Fitting a helical minibinder to a Limnothrix acetyltransferase

How does a small protein hold on to a surface that is part oil and part water? The site on this acetyltransferase from Limnothrix is built from helices, with aliphatic and aromatic side chains lying right beside acidic and polar ones. A binder has to cover the greasy parts closely without leaving the polar groups short of partners.

The target sequence: MTIDDLAPVFHLGEQLFQNELYPTLYRTWDEWEVTGLYNTDPEYCLIAEVEGEFAGFVLGTVIEKQVTYGYINWLGVDHRFQRRGVADSLVDRFVERTIHQGARSLFIDTDPANEPAVKFFTRKGFDNVRRHVYMSLDLGQHPYFGRLIDYEQDQVERAARKHRRRAKG

The starting design, a minibinder of 67 residues: MRRRRSRRRKRRLMRFFDELKQVAKRQPGINKEEFEEIVDEREEIGEDGSEDQLIRLILELFRLLIR

Predicted structure:
Amino acid sequence: MTIDDLAPVFHLGEQLFQNELYPTLYRTWDEWEVTGLYNTDPEYCLIAEVEGEFAGFVLGTVIEKQVTYGYINWLGVDHRFQRRGVADSLVDRFVERTIHQGARSLFIDTDPANEPAVKFFTRKGFDNVRRHVYMSLDLGQHPYFGRLIDYEQDQVERAARKHRRRAKG
Amino acid sequence: MRRRRSRRRKRRLMRFFDELKQVAKRQPGINKEEFEEIVDEREEIGEDGSEDQLIRLILELFRLLIR
Repeated sequence: MTIDDLAPVFHLGEQLFQNELYPTLYRTWDEWEVTGLYNTDPEYCLIAEVEGEFAGFVLGTVIEKQVTYGYINWLGVDHRFQRRGVADSLVDRFVERTIHQGARSLFIDTDPANEPAVKFFTRKGFDNVRRHVYMSLDLGQHPYFGRLIDYEQDQVERAARKHRRRAKG
Repeated sequence: MRRRRSRRRKRRLMRFFDELKQVAKRQPGINKEEFEEIVDEREEIGEDGSEDQLIRLILELFRLLIR
């Protein structure tokens, strides 16, 4: 994947992940997902072509802590090229590169209702399934948020009173 | 205080902007006024710009490319 591939990859992801925001999303597909992952780990951002046409991509990273592991953030295949082994090839290449980096584990996360993805990754050998509780706190309903908004509105009103002395103020 | 990791990320962001700039120069339909404004702002902040400023400029430039 090169710098010239970023725009095609972004546009394909817009088609594939448009409704990933709710209820299952831990990540939202946006411009930073593509530019940020490419800037961080371009070696783990891959494209696939079929007969010279852009057909799919994988975006991921390798995390080097006490134990090195890979992570697939996004995997997408153009619907025109589905069921032709494009996703298989992308994942196989990603696995090879993460092994070369010294990774001993490779992770993905997906919605359990996404049965095609679950079946695909199970077939690729992702057999250590862990279930996590994903919990959120709506900070917009937290009492501190209300106090902060009240404080900020008060500062705006004080600034507005300060400027009313002007001809148009 | 600035950290050593922050300086490395800034250098990568500056190089990434330069790569995107070259792509944008090659694109025939790009809005030249907006492109020049982004490039001028990038030059104005220089090497002392924050990571957030660099990221914002990268995203603005990429948004021109994908229109």

All the structures here are computed, and every change in binding is a prediction, not a measurement.

The binder meets the target with two helices. Helix 1 runs past the target's I3, D4, L6, T35, Y38, N39 and T40. Helix 3 lies against L6, A7, F10, H11, E31, W32 and T35. Each variant is built on the best design so far and compared with it, and its substitutions are carried forward only if it comes out ahead.

1. Is R12K/K21A likely to gain or lose affinity for the target? It is predicted to gain. In helix 1, the binder's R12 hydrogen bonds to the backbone of the target's N39 and T40 and rests against N39. Lysine does all the same things, so a single amine seems able to stand in for the broad guanidinium group. Position 21, on the same helix, has no lasting contact with the target as either lysine or alanine, though alanine generally favors a helix. The binder's E19 also slips off the target's I3. These contacts don't explain the gain, and neither substitution can be credited alone. Both are carried forward.

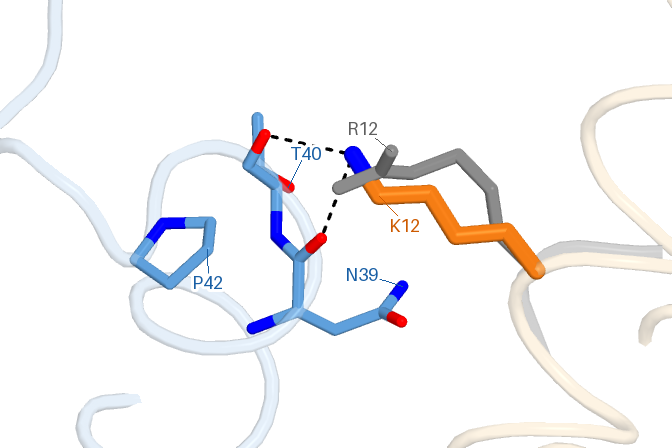
R12K beside the target's N39, T40 and P42, with the old side chain in gray, the new one in orange and target residues in blue. In every panel, a dashed line is a polar contact in that particular model; the discussion ignores those that don't recur across predictions.

2. Is F16Q/F62L better, worse or the same as the best design so far? Far worse, by prediction. These two phenylalanines have the widest reach of any binder residues. F16, in helix 1, lies against the target's I3, L6, T35, Y38 and N39, while F62, in helix 3, covers L6, A7, F10, E31 and T35. With one made polar and the other smaller, the binder has no reliable modelled position on the target. Lost hydrophobic packing is the likely cause, although this pair cannot tell us which substitution costs more.

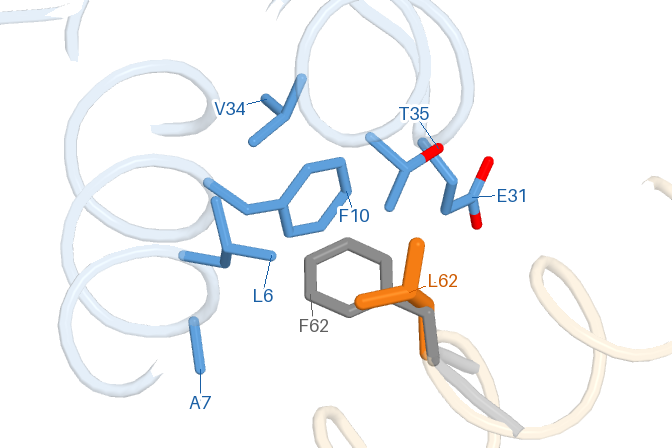
F62L, laid onto the earlier design's pose, with the target's L6, A7, F10, E31, V34 and T35.

3. Does F16L make a better binder? Yes, it is predicted to. Leucine keeps the contacts with the target's T35, Y38 and N39 and gives up those with I3 and L6, while the binder's E19 settles back against I3. The design improves even though position 16 touches less of the target. Perhaps a compact, branched hydrophobe fits here more comfortably than a rigid ring, letting helix 1 sit more easily. F16L joins the best design so far.

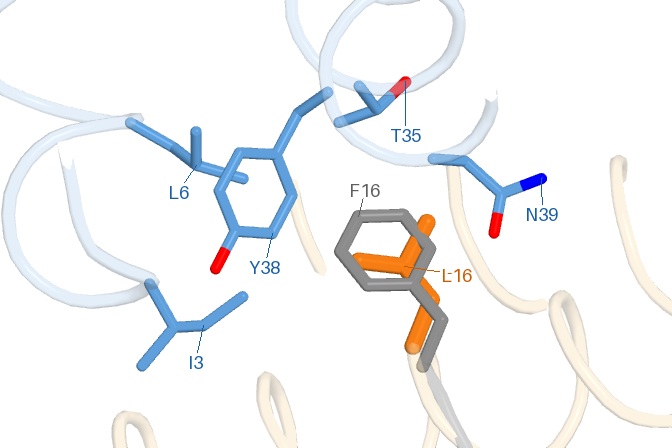
F16L among the target's I3, L6, T35, Y38 and N39.

4. Does binding get worse or better with E19I/R63H? Much worse, the prediction says. Isoleucine at 19 still touches the target's I3, as glutamate did. In helix 3, R63 forms a salt bridge with the target's E31, and histidine replaces it with a hydrogen bond while staying in contact. Histidine is shorter and mostly neutral, so it is plausibly a weaker partner for a carboxylate. The binder's K12 also loses its hydrogen bond and packing with N39. Either substitution could contribute, and both are dropped.

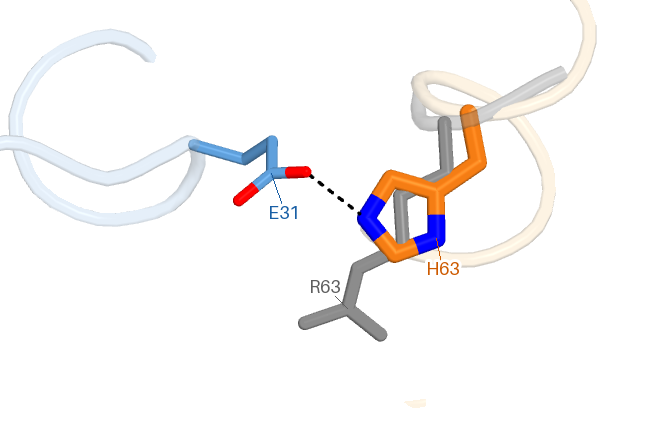
R63H next to the target's E31.

5. Should we expect V23T/R26Y to gain or lose affinity? It is expected to lose. Further along helix 1, V23 sits against the target's I3 and R26 makes a salt bridge with D4. Threonine has the shape of valine but trades a methyl for a hydroxyl, and it only grazes I3 and D4. Tyrosine has no positive charge to offer and finds no stable contact. A hydrophobic contact and an ion pair fade together, so the loss is understandable but cannot be divided between them.

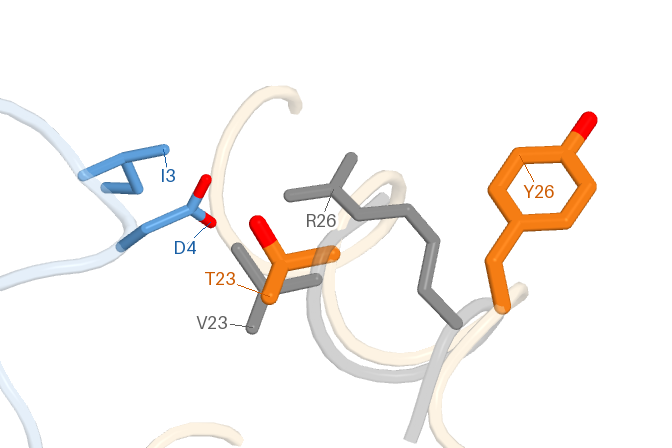
V23T and R26Y with the target's I3 and D4.

6. How does L16A compare with the best design so far? It is predicted to be far worse. L16 fills the space beside the target's T35, Y38 and N39, and with alanine there the complex can no longer be modelled with confidence. A lone methyl group probably cannot reach across to those residues. Going smaller helps from phenylalanine to leucine, but the position evidently needs a minimum of hydrophobic bulk.

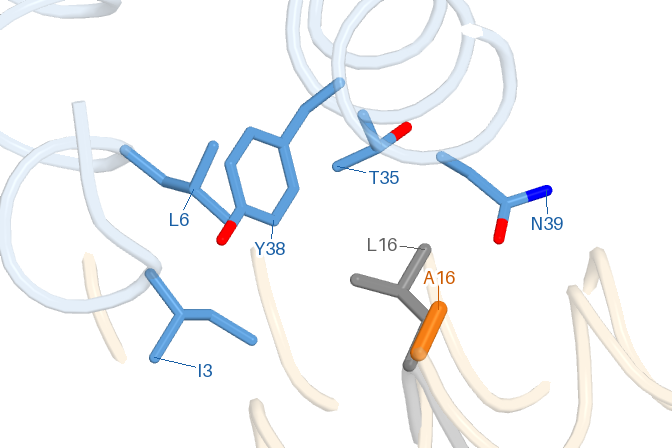
L16A with the target's I3, L6, T35, Y38 and N39.

7. Is the K12Q/E19R version a better binder? No, it is predicted to be a poorer one. Glutamine at 12 loses lysine's hydrogen bonds to the backbone of the target's N39 and T40 and merely brushes N39. Arginine at 19 keeps the I3 contact and adds both packing and a hydrogen bond with Y38. One reading is that a long, positive side chain at 12 is worth more than these additions, since backbone carbonyls are good partners for a cation. The arginine could also carry a cost of its own.

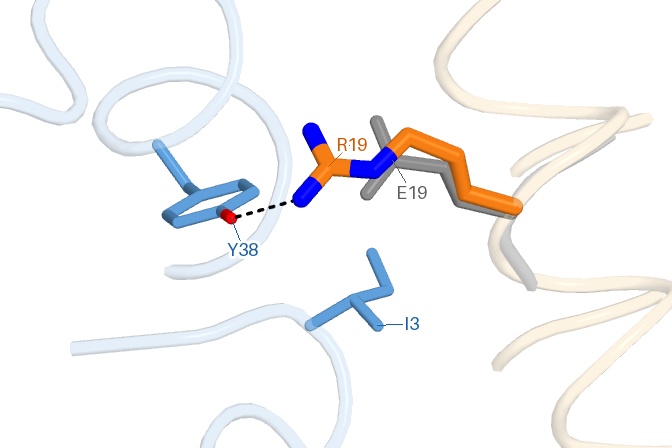
E19R alongside the target's I3 and Y38.

8. Which way does binding move with L13W? Most likely neither way, as the prediction is about level. L13, in helix 1, only skims the target's W32 and N39. The much larger tryptophan rests against both, and the binder's I58 picks up a contact with T35. There seems to be room for a ring here, but the added contact brings no clear benefit, so leucine stays.

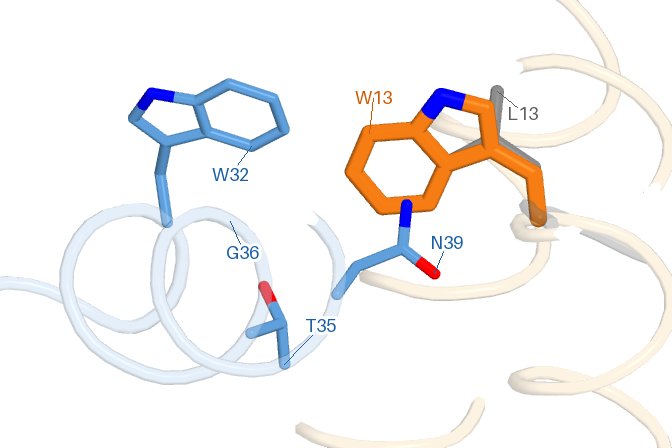
L13W near the target's W32, T35, G36 and N39.

9. Is affinity likely to rise or fall with F62Y? It is predicted to fall sharply. F62 nestles among the target's L6, A7, F10, E31 and T35. Tyrosine adds just one hydroxyl, yet the binder no longer finds a convincing placement. The likely reason is that the tip of the ring points into a snug, largely nonpolar space, where a hydroxyl would crowd its neighbors or give up water without gaining a hydrogen bond.

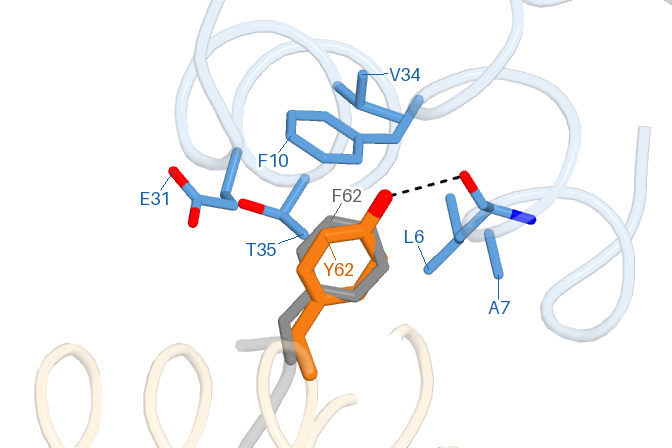
F62Y among the target's L6, A7, F10, E31, V34 and T35.

10. Is M1S better, worse or the same? Better, according to the prediction. This residue is in the loop at the binder's N terminus, and neither methionine nor serine keeps any contact with the target. A small polar residue is a reasonable choice for a free chain end, but the interface offers no explanation for the improvement. M1S is carried forward.

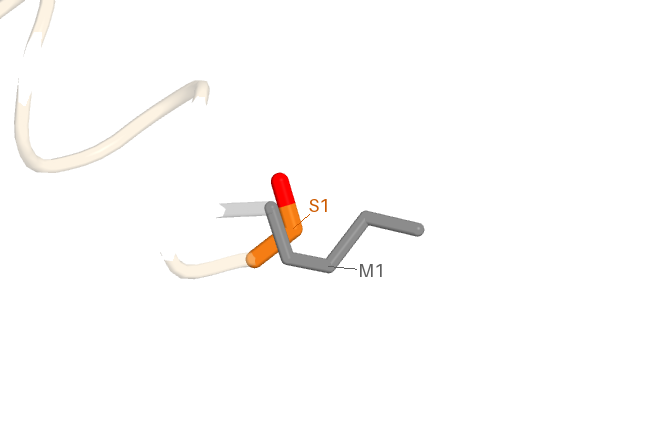
M1S, with no target residue close enough to be drawn.

11. Does L59M improve on the best design so far? No, it is predicted to bind less well. L59, in helix 3, lies against the target's E31 and W32, and methionine touches the same two residues, so the contacts alone don't account for the loss. Methionine is unbranched and more flexible. It may cost more to hold still, or match the tryptophan's surface less closely than leucine does.

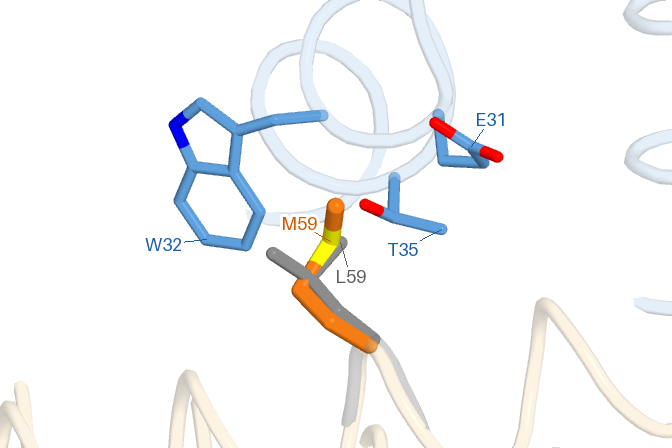
L59M beside the target's E31, W32 and T35.

12. Does E19T make binding worse or better? Worse, in the model. Both glutamate and threonine touch the target's I3, so no contact visibly goes missing. Threonine is shorter and branches right next to the backbone, which tends to be unfavorable in a helix. That may unsettle helix 1, and it raises the possibility that the similarly branched isoleucine plays a part in the E19I/R63H result.

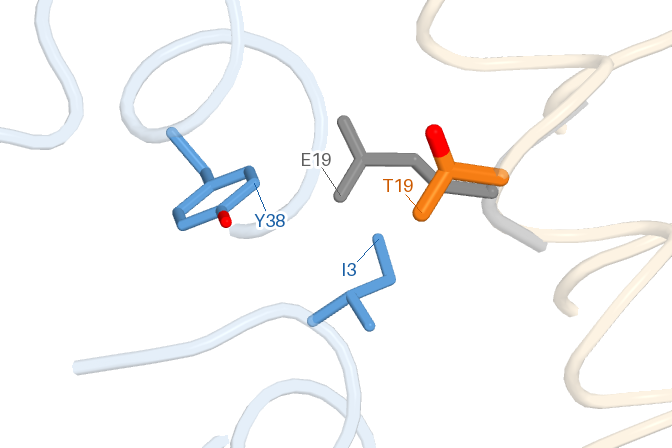
E19T with the target's I3 and Y38.

13. Is A21V likely to gain or lose affinity? Neither, as predicted affinity roughly holds. Like lysine and alanine before it, valine at this helix 1 position makes no persistent contact with the target. It is also branched near the backbone, so any helix penalty of that kind must depend on the position. With nothing gained, alanine stays.

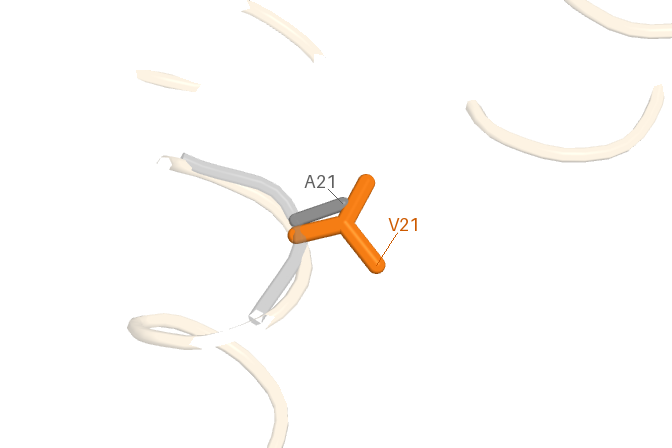
A21V, with no target residue near enough to appear.

14. Does L13F/I55A come out better, worse or the same? It is computed to be worse. Phenylalanine at 13 turns leucine's glancing contact with the target's W32 and N39 into proper packing. In helix 3, alanine at 55 still touches W32, but with much less side chain than isoleucine offers. The binder's K12 also stops packing against N39. Since tryptophan is tolerated at 13, the smaller residue at 55 is the more natural suspect, though neither substitution is tested alone.

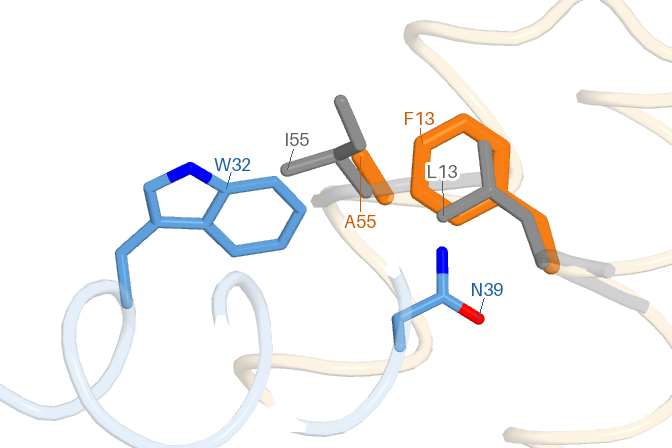
L13F and I55A with the target's W32 and N39.

15. Is the E19Q version a better binder? No, the two are predicted to be on par. Glutamine has nearly the length and shape of glutamate without the charge, and it lies against the target's I3 just as glutamate does. Set beside the threonine result, this suggests that shape and helix preference matter more at 19 than negative charge. Glutamate remains in place.

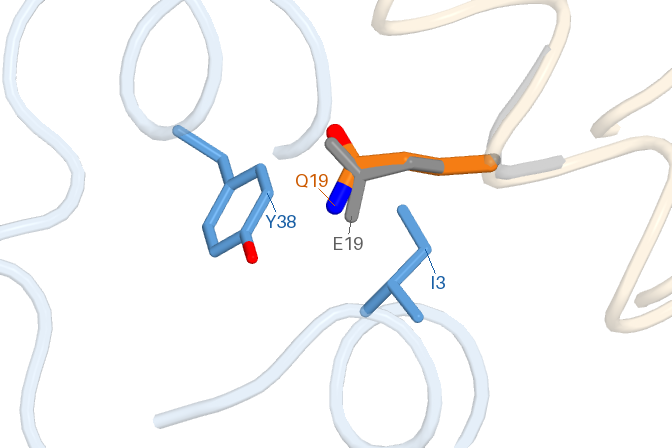
E19Q next to the target's I3 and Y38.

16. Does binding get worse or better with R63L? It is predicted to get much worse. R63 both lies along the target's E31 and pairs with its charge. Leucine can supply nonpolar surface but nothing for the carboxylate, and the model gives no trustworthy arrangement of the complex. This substitution isolates position 63 and points to the salt bridge as an important hold, which also fits the poor showing of the variant with histidine there.

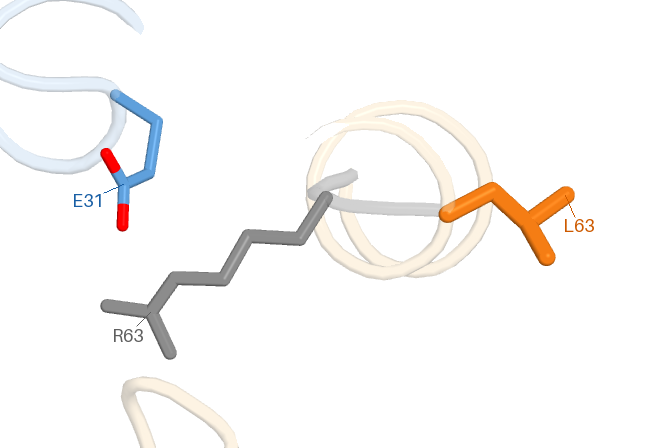
R63L beside the target's E31.

17. Should I66E gain or lose affinity? A large loss is predicted. Near the end of helix 3, I66 rests on the target's A7, F10 and E31, while its backbone hydrogen bonds to H11. With glutamate, the binder's position on the target becomes uncertain. That backbone bond is in principle open to either residue, so the side chain is the likely problem: it would put a charge against nonpolar A7 and F10, close to the like charge of E31.

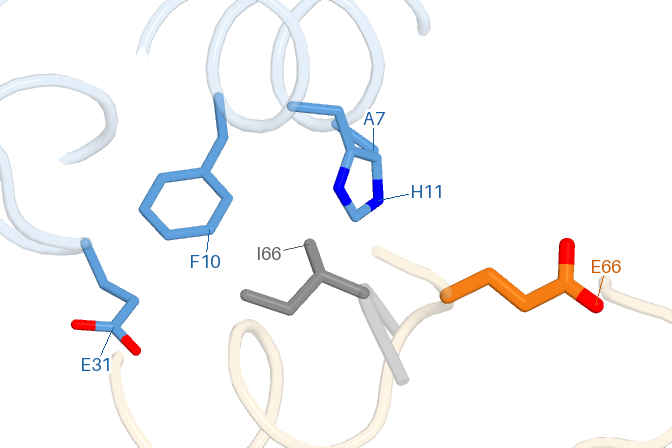
I66E, laid onto the earlier design's pose, with the target's A7, F10, H11 and E31.

18. Is L16S better, worse or the same as the best design so far? Far worse, by prediction. Leucine packs against the target's T35, Y38 and N39, whereas serine leaves the binder without a dependable modelled fit. Those neighbors all have polar groups, but a small hydroxyl apparently cannot replace contact with their carbon surfaces. This agrees with the alanine result and is consistent with the variant carrying glutamine at 16.

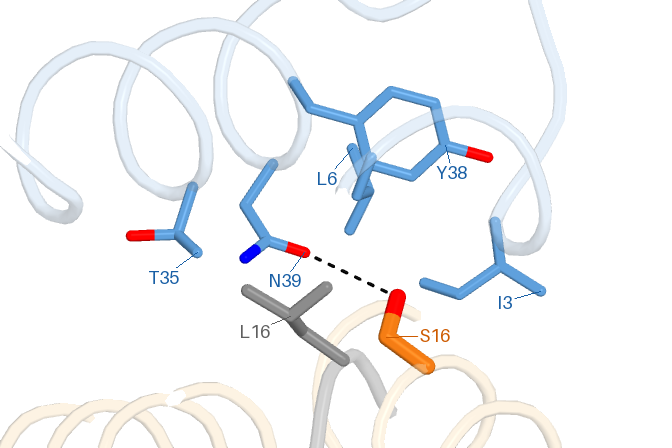
L16S with the target's I3, L6, T35, Y38 and N39.

The best design overall is the one from variant 10, carrying M1S/R12K/F16L/K21A. It is predicted to bind far better than the starting design, and its interface is modelled with confidence.

Its sequence: SRRRRSRRRKRKLMRLFDELAQVAKRQPGINKEEFEEIVDEREEIGEDGSEDQLIRLILELFRLLIR

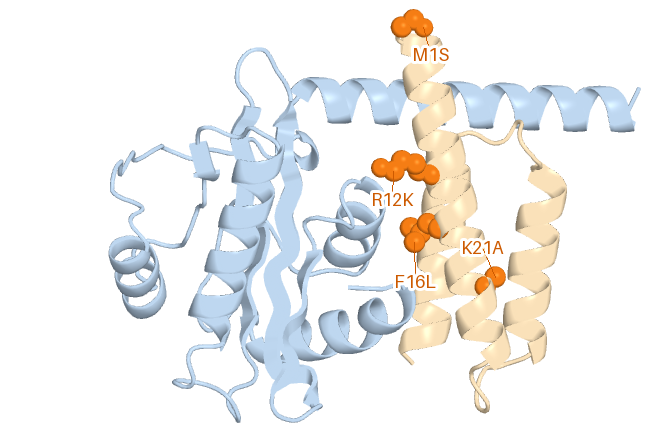
The whole final complex, with the target in pale blue, the binder in pale orange and the side chains that differ from the start as orange spheres.

So what does this target want? The predictions favor a hydrophobic center, with three binder positions especially sensitive. Position 16 does best with leucine against the target's T35, Y38 and N39. Position 62 calls for phenylalanine among L6, A7 and F10, and position 66 for a nonpolar side chain such as isoleucine beside A7 and F10. Around them, the binder's L59 and I55 cover the target's W32, while L20 and V23 cover I3. Leucine is preferred to methionine at 59, but the evidence for 23 and 55 comes only from paired substitutions, and 20 is untested.

Around that center, the predictions favor long, positive side chains. The clearest case is arginine at 63, paired with the target's E31. With less certainty, they support lysine or arginine at 12 for the backbone of N39 and T40, and arginine at 26 for D4. Position 19 accepts glutamate or glutamine against I3, while 13 and 21 allow some freedom.

The things to avoid, on these predictions, are a very small or polar residue at 16, a hydroxyl on the ring at 62, an acid at 66, threonine at 19 and loss of the positive charge at 63. Extra contact is no guarantee of progress either: the designs that fare best keep a close nonpolar fit in the middle and leave the target's acidic side chains with charged partners.